A phenylalanine on one of the target's strands was the most distinctive feature of this site, offering its ring to the binder beside a leucine and an arginine. The target was the small subunit of nitrite reductase (NAD(P)H), or possibly one domain of it, and the starting design was a 63-residue minibinder. All the structures and binding outcomes here were computed, and none came from a measurement.

Target: MLEDVCSLEELAEGRPTVVKLKGREIAIIRWRDEVHAVRNICPHQTQSFSCANVRPNFTAGHVGGLAVDVADPVMVCPVHTWSFHLKTGRCTVDESLRIRRYETVVQDGRLLIDVSS

Starting binder: SDIIEVRAGKGDMRKVVRFLRKEFNWDFKELLDFFKELAKLNPGISEDEVKDVVEEVIKEEEQ

Computed backbone of the complex, before any changes:
């Protein structure tokens, strides 16, 4: 069920905030108009995301060029530099690897998370 | 949905640096780390140029 976690104003933009909720550590990332919640364990080496970088994903631009997609935030594992799409949880280089995502709801400036989702 | 092209050249890099600072409030180290990753994937962007551009934009904003 949805658990009331914190106010949105407590969340830093683009940096993980780690909370413990119902016995689980959850990394929360505020990114523009979105809030993402993931299990605070990198599946590659069971590392915490507390020091992870969050950035726009790199994507193909024109031929021979690059672009950045600010609507596609990725979280970069601090140990091995693998990155995970925050919107889907999937690793950018290995589709079989995912981080656990939880449903988030914002009501009246409060963040709610469904840890059973 | 907001895709921003990153073309070689200090003028275009300055525009991207200014955008990223305004959008995400990144500091010098965060900008430098981001563009160093990008430079590894785009041979038209050099790490030395990135450092110059980030320093120039931060100086402009400190006026």
């Amino acid at each position: 069920m949805l658990e009331d976690v914190c106010s949105l104003e407590e969340l830093a933009e683009g940096r993980p905030t780690v909370v413990k909720l119902k016995g689980r550590e959850i990394a929360i990332i505020r990114w523009r108009d979105e809030v993402h919640a993931v299990r605070n364990i990198c599946p590659h080496q069971t590392q915490s995301f507390s020091c992870a970088n969050v950035r726009p994903n790199f994507t193909a631009g024109h031929v021979g060029g690059l672009a950045v997609d600010v609507a596609d935030p990725v979280m970069v594992c601090p140990v091995h530099t693998w990155s995970f799409h925050l919107k889907t949880g999937r690793c950018t280089v290995d589709e079989s690897l995912r981080i656990r995502r939880y449903e988030t709801v914002v009501q009246d400036g409060r963040l709610l998370i469904d840890v059973s989702s | 949905s907001d895709i921003i092209e990153v073309r070689a050249g200090k003028g275009d890099m300055r525009k991207v640096v200014r955008f990223l600072r305004k959008e995400f409030n990144w500091d010098f180290k965060e900008l430098l780390d981001f563009f160093k990753e990008l430079a590894k994937l785009n041979p038209g962007i050099s790490e030395d140029e990135v450092k110059d551009v980030v320093e120039e934009v931060i100086k402009e904003e400190e006026q």

In the starting model, the binder's N-terminus and first strand ran along target L66, V68 and V70, held by backbone hydrogen bonds. Helix 1 met target W31, R32 and V70, while helix 2 lay across R55, F58 and L66. Each variant was built on the best design so far, the incumbent, and compared with it.

## I3A/L41N

The I3A/L41N variant's predicted affinity sank below that of the starting design. Binder I3, on the strand, had rested against target D69, and L41, in helix 2, against F58 and L66. Both mutations removed hydrophobic surface, but the variant gave no reliable pose, and their effects could not be separated. Neither was kept.

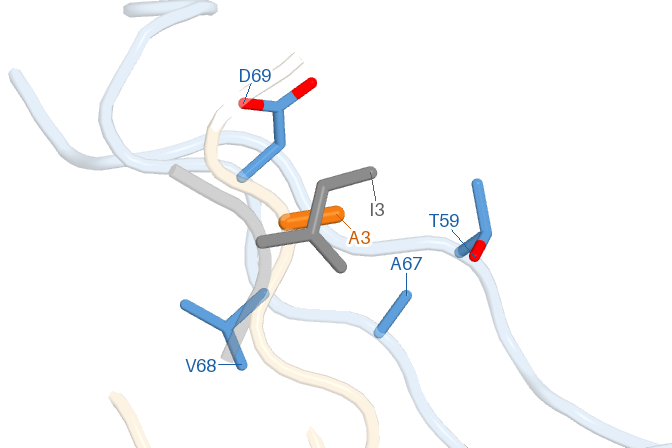
I3A near target A67, V68 and D69, with the old side chain gray, the new one orange and the target's residues blue. Dashes in these pictures mark polar contacts in a single prediction; the text follows the consensus of the predictions, so the two can differ.

## G11R

Where G11R was made, the binder's predicted affinity climbed, and this became the incumbent. Position 11, in helix 1, had no steady contact with the target as either residue, so the interface did not explain the gain. Arginine favors a helix far more than glycine does, and may have steadied the binder itself.

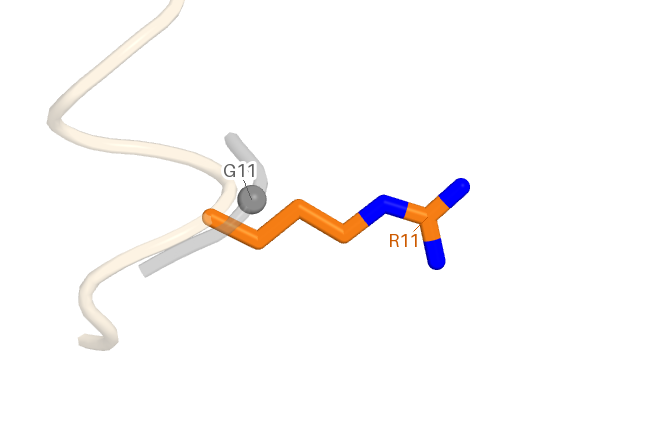
G11R, with no target residue close enough to be drawn.

## F24L/L38M

Introducing F24L/L38M raised the modelled affinity, and both mutations were carried forward. In helix 1, L24 sat against the same target residues as the phenylalanine had: W31, R32, P56 and V70. In helix 2, M38 likewise took over the leucine's contacts with F58 and L66.

Elsewhere, binder E23 gained packing against target V70, while I4 lost its packing on V68 and W26 its packing on R55. A smaller side chain at 24 and a more flexible one at 38 may have seated the helices better, though neither could be credited alone.

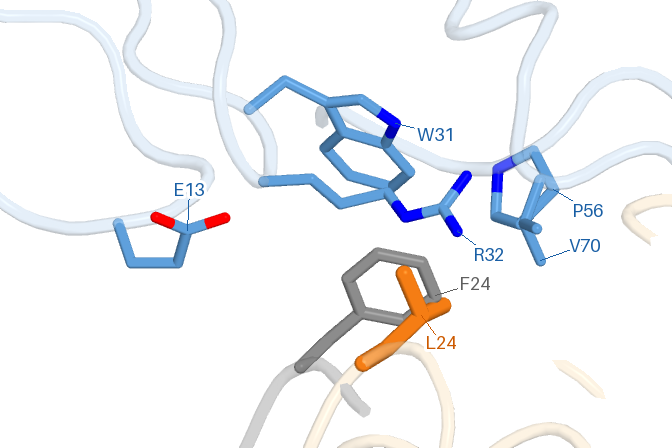
F24L among target W31, R32, P56 and V70.

## E37S

The E37S variant's computed affinity fell below the incumbent's, and the glutamate stayed. From helix 2, binder E37 had lain against target R55 and F58 and formed a salt bridge with R55. Serine only grazed R55, and binder E5 also lost contact with target G61. The short, neutral side chain probably gave up both useful reach and a complementary charge.

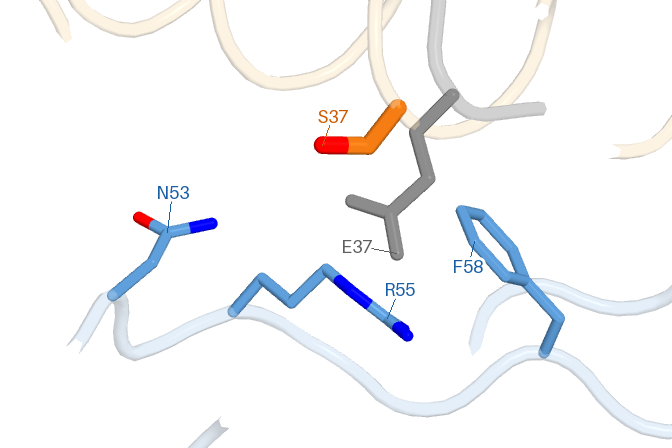
E37S beside target N53, R55 and F58.

## E61A

With E61A in place, predicted affinity was essentially preserved. This helix 3 position made no steady target contact before or after, consistent with its charge mattering little to the interface. The incumbent was retained, with E61.

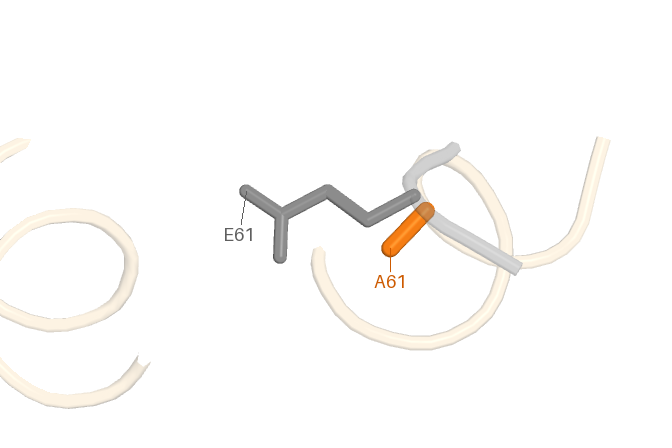
E61A, with no target residue near enough to show.

## M13L/L32V/L41Q

Introducing M13L/L32V/L41Q increased the predicted affinity, and all three mutations entered the incumbent. Binder positions 13, in helix 1, and 32, in helix 2, had no steady target contact in either form. Q41 kept the leucine's contact with target F58 but not with L66, and the salt bridge from binder E37 to R55 dropped out.

These losses did not account for a gain, which may have come from packing within the binder. Glutamine, longer than the asparagine tried earlier, could evidently lie against the F58 ring, but its own contribution was not isolated.

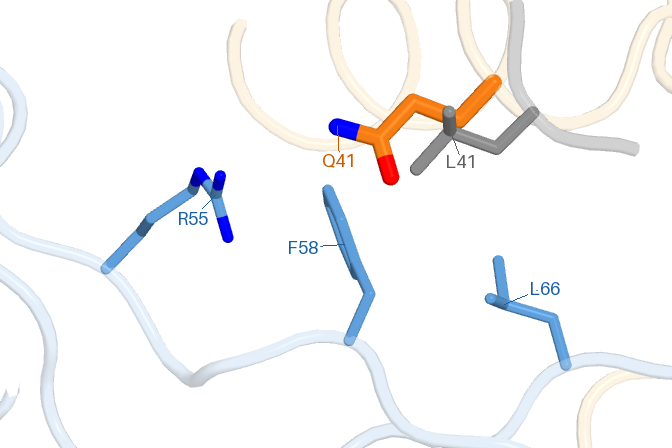
L41Q near target R55, F58 and L66.

## D2L/I4Y

The D2L/I4Y variant's modelled affinity dropped below the incumbent's, and it was set aside. In the N-terminal loop, binder D2 had formed a salt bridge with target R32 and packed against V70 and A71. Leucine kept the V70 packing and backbone pairing and added a backbone hydrogen bond to D69, but lost R32 and A71. On the strand, Y4 retained the backbone bond to target V68.

With the strand pairing intact, the missing charge opposite R32 was a plausible cause, although the bulky tyrosine could also have contributed.

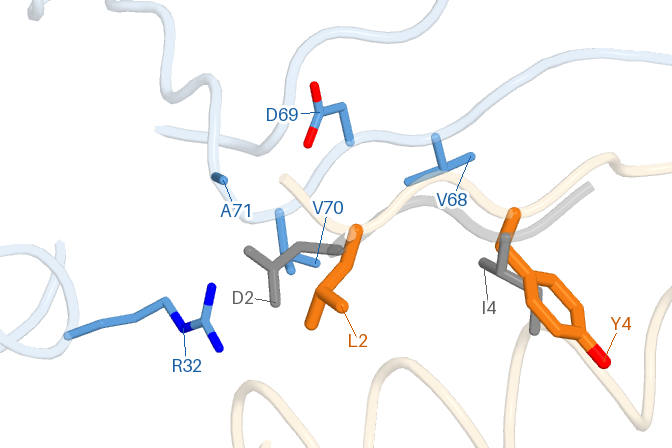
D2L/I4Y alongside target R32, V68, D69, V70 and A71.

## G9L

Where G9L was made, computed affinity rose, giving a new incumbent. The glycine in helix 1 had made no steady target contact. L9 packed against target L66 and formed a backbone-to-backbone hydrogen bond with G64, while binder E5 gained packing on A67.

Leucine against leucine was a natural hydrophobic match. The new backbone bond, which a leucine side chain cannot supply, suggested that this stretch of the binder had also settled closer to the target loop.

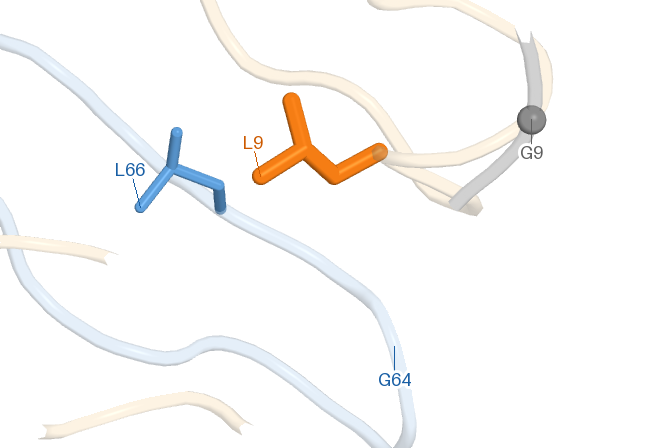
G9L near target G64 and L66, with the old binder laid onto the new pose.

## K15R/V16I

Introducing K15R/V16I lowered the predicted affinity, so neither mutation was adopted. Both lay in helix 1. Position 15 had no steady target contact as lysine or arginine, and the slight touch of V16 on target V68 disappeared with isoleucine. The packing of binder E5 on A67 and L9 on L66 went too, hinting at a shift along the paired strands.

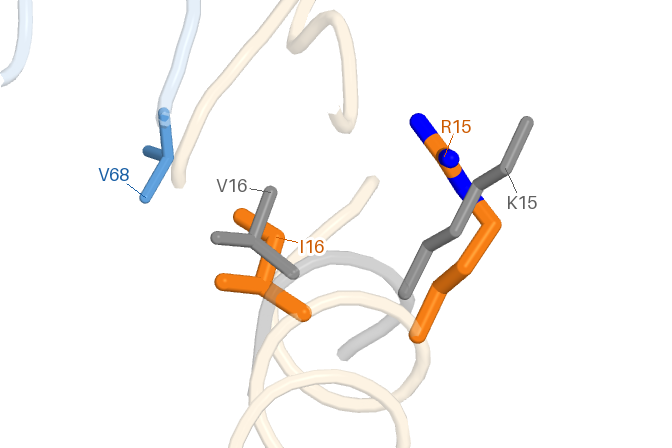
K15R/V16I, shown with target V68.

## V16I

The V16I variant's predicted affinity sank far below the incumbent's, and valine was retained. The touch on target V68 vanished again, as did the E5–A67 and L9–L66 packing. Isoleucine was therefore sufficient for those losses, perhaps because its extra carbon crowded the space between helix 1 and the strands. The contacts did not show why the penalty had been milder alongside K15R.

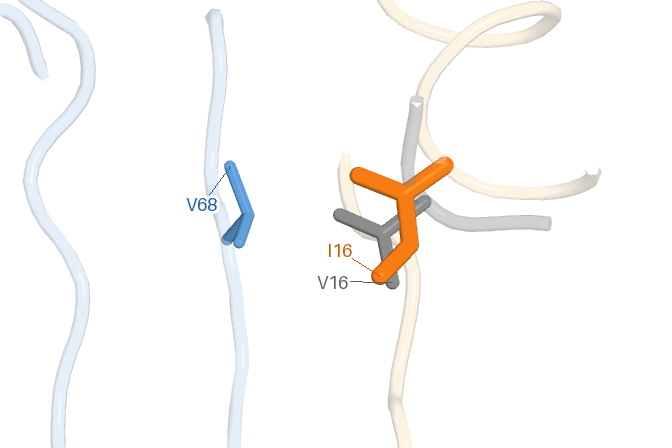
V16I on its own, shown with target V68.

## K29Q

With K29Q, the modelled affinity slipped, and the incumbent stood. Neither side chain at this helix 2 position contacted the target steadily, yet binder E5 and L9 again lost their packing on target A67 and L66. No direct interaction explained this, and those contacts seemed sensitive to changes elsewhere in the binder.

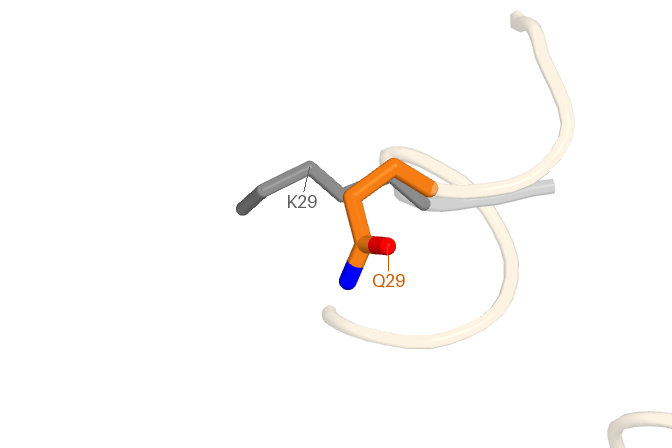
K29Q, with no target residue within drawing distance.

## I3T/I4H/Q41Y

Introducing I3T/I4H/Q41Y sharply reduced the predicted affinity, and the variant was discarded. Binder I3 had packed on target D69, I4 had both paired with and packed on V68, and Q41 had rested on F58. Afterwards the binder could not be placed with confidence. More polar strand residues may have weakened the hydrophobic packing, or tyrosine may have crowded F58; the combination left this unresolved.

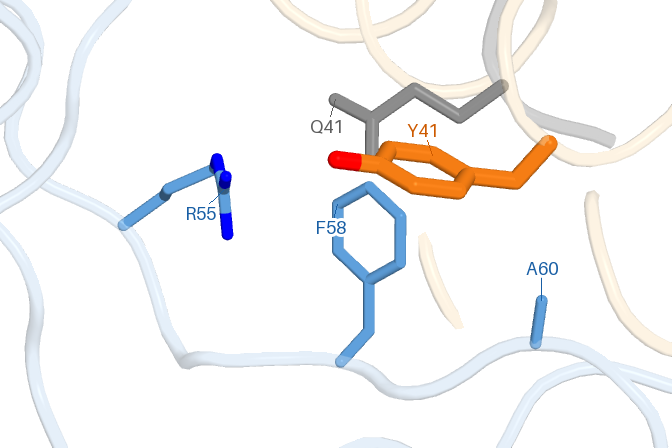
Q41Y near target R55, F58 and A60.

## R7S

The R7S variant's computed affinity fell well below the incumbent's, and arginine stayed. From the loop after the strand, binder R7 had only brushed target V63, G64 and G65, and serine made no steady contact. Binder E5 left A67 to pack on H62 and hydrogen-bond to its backbone, while L9 lost L66. The arginine may thus have helped position this segment more than its light contacts suggested.

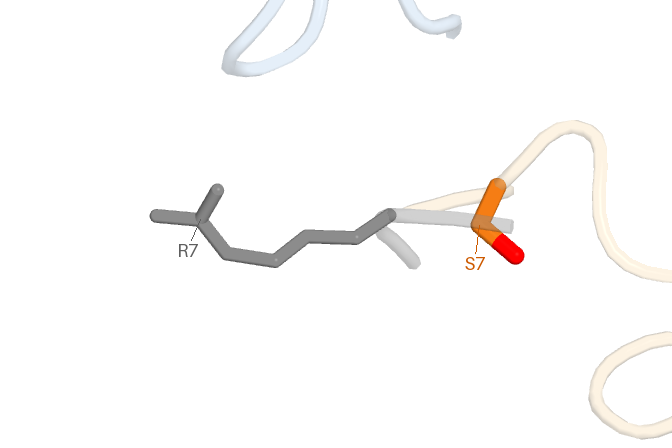
R7S, with the old binder laid onto the new pose and no target residue close enough to be drawn.

## L24S

Where L24S was made, predicted affinity dropped steeply, and the mutation was rejected. Binder L24 had nestled among target W31, R32, P56 and V70, and with serine no dependable pose emerged. A small, polar side chain probably left this largely hydrophobic patch uncovered.

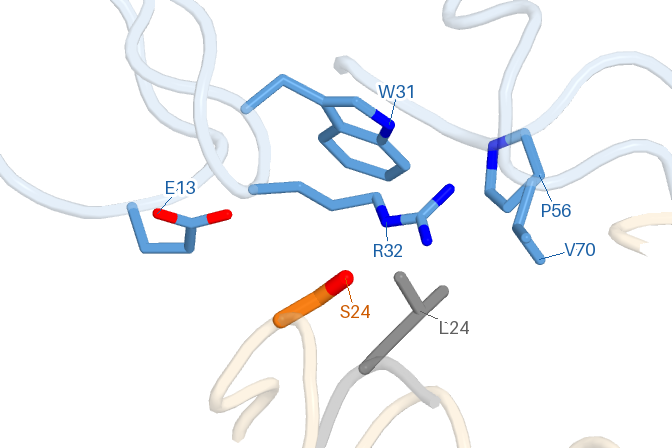
L24S among target W31, R32, P56 and V70.

## L24F

Introducing L24F greatly lowered the modelled affinity, so leucine remained. Its contacts with target W31, R32, P56 and V70 gave way to an uncertain pose. Yet phenylalanine had occupied this very patch in the starting design, so the ring was not inherently excluded. The mutations accumulated since then may have produced a fit that no longer accommodated it.

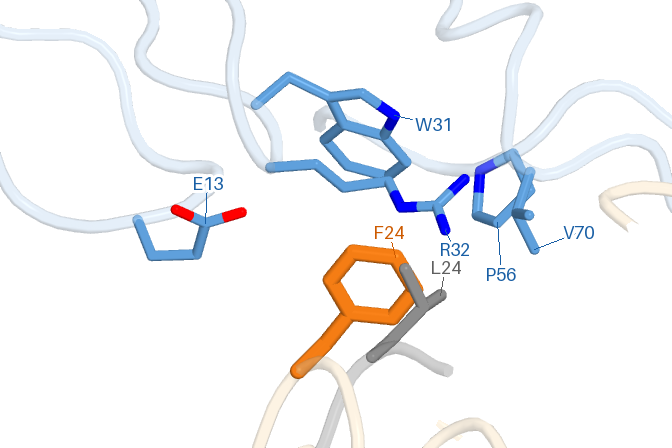
L24F in the patch formed by target W31, R32, P56 and V70.

## D2H/F34W/M38W

The D2H/F34W/M38W variant's predicted affinity ended far below the incumbent's, and none of its mutations was kept. Binder D2 had bridged to target R32, F34 had covered R55, P56, F58 and V68, and M38 had packed on F58 and L66. The variant had no trustworthy pose. Histidine removed the negative charge, and tryptophans a helical turn apart could have overfilled the surface around F58, but no single cause was isolated.

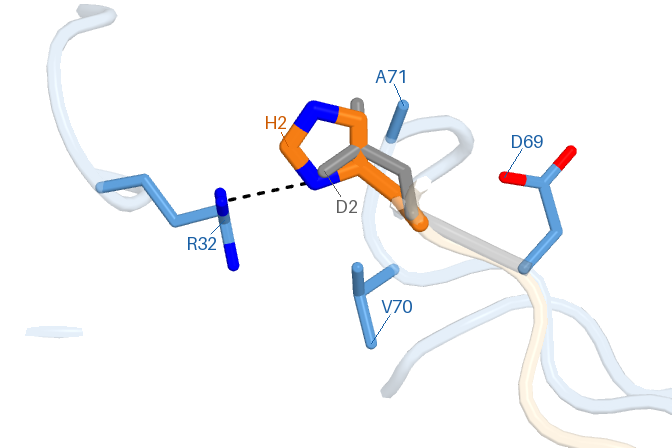
D2H near target R32, D69, V70 and A71.

## What the target wanted

The best design overall was the incumbent established by G9L, carrying G9L/G11R/M13L/F24L/L32V/L38M/L41Q. Its predicted affinity was far above that of the start, and its modelled interface was confident.

Final binder: SDIIEVRALKRDLRKVVRFLRKELNWDFKELVDFFKEMAKQNPGISEDEVKDVVEEVIKEEEQ

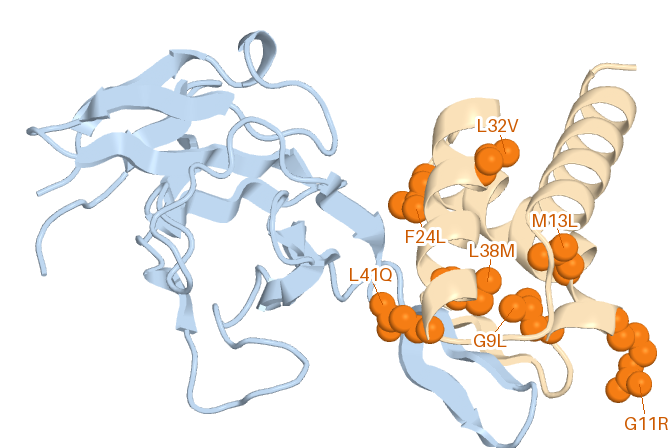
The final complex, with the target pale blue, the binder pale orange and the side chains that differ from the start as orange spheres.

The predictions favored a binder whose backbone paired with the target at positions 2, 4 and 6, opposite V70, V68 and L66, and at 9, opposite G64. Isoleucines at 3 and 4 and leucine at 9 supplied the accompanying hydrophobic packing. Leucine was preferred at 24, against target W31, R32, P56 and V70, with binder F19 and W26 nearby on V70 and P56. Target F58 was covered by an aromatic F34, a flexible M38 and a polar Q41.

Acidic side chains suited the target's arginines, with binder D2 and E23 facing R32, and E37 meeting R55 and hydrogen-bonding to N53. Away from the main contacts, the models favored arginine at 7 and 11, valine at 16 and lysine at 29.

They argued against shortening R7 or E37 to serine, enlarging V16, and putting serine or phenylalanine at 24 in this background. Less certainly, because these mutations came only in combinations, they disfavored removing the charge at 2, replacing the strand's isoleucines, and adding larger aromatic side chains around target F58.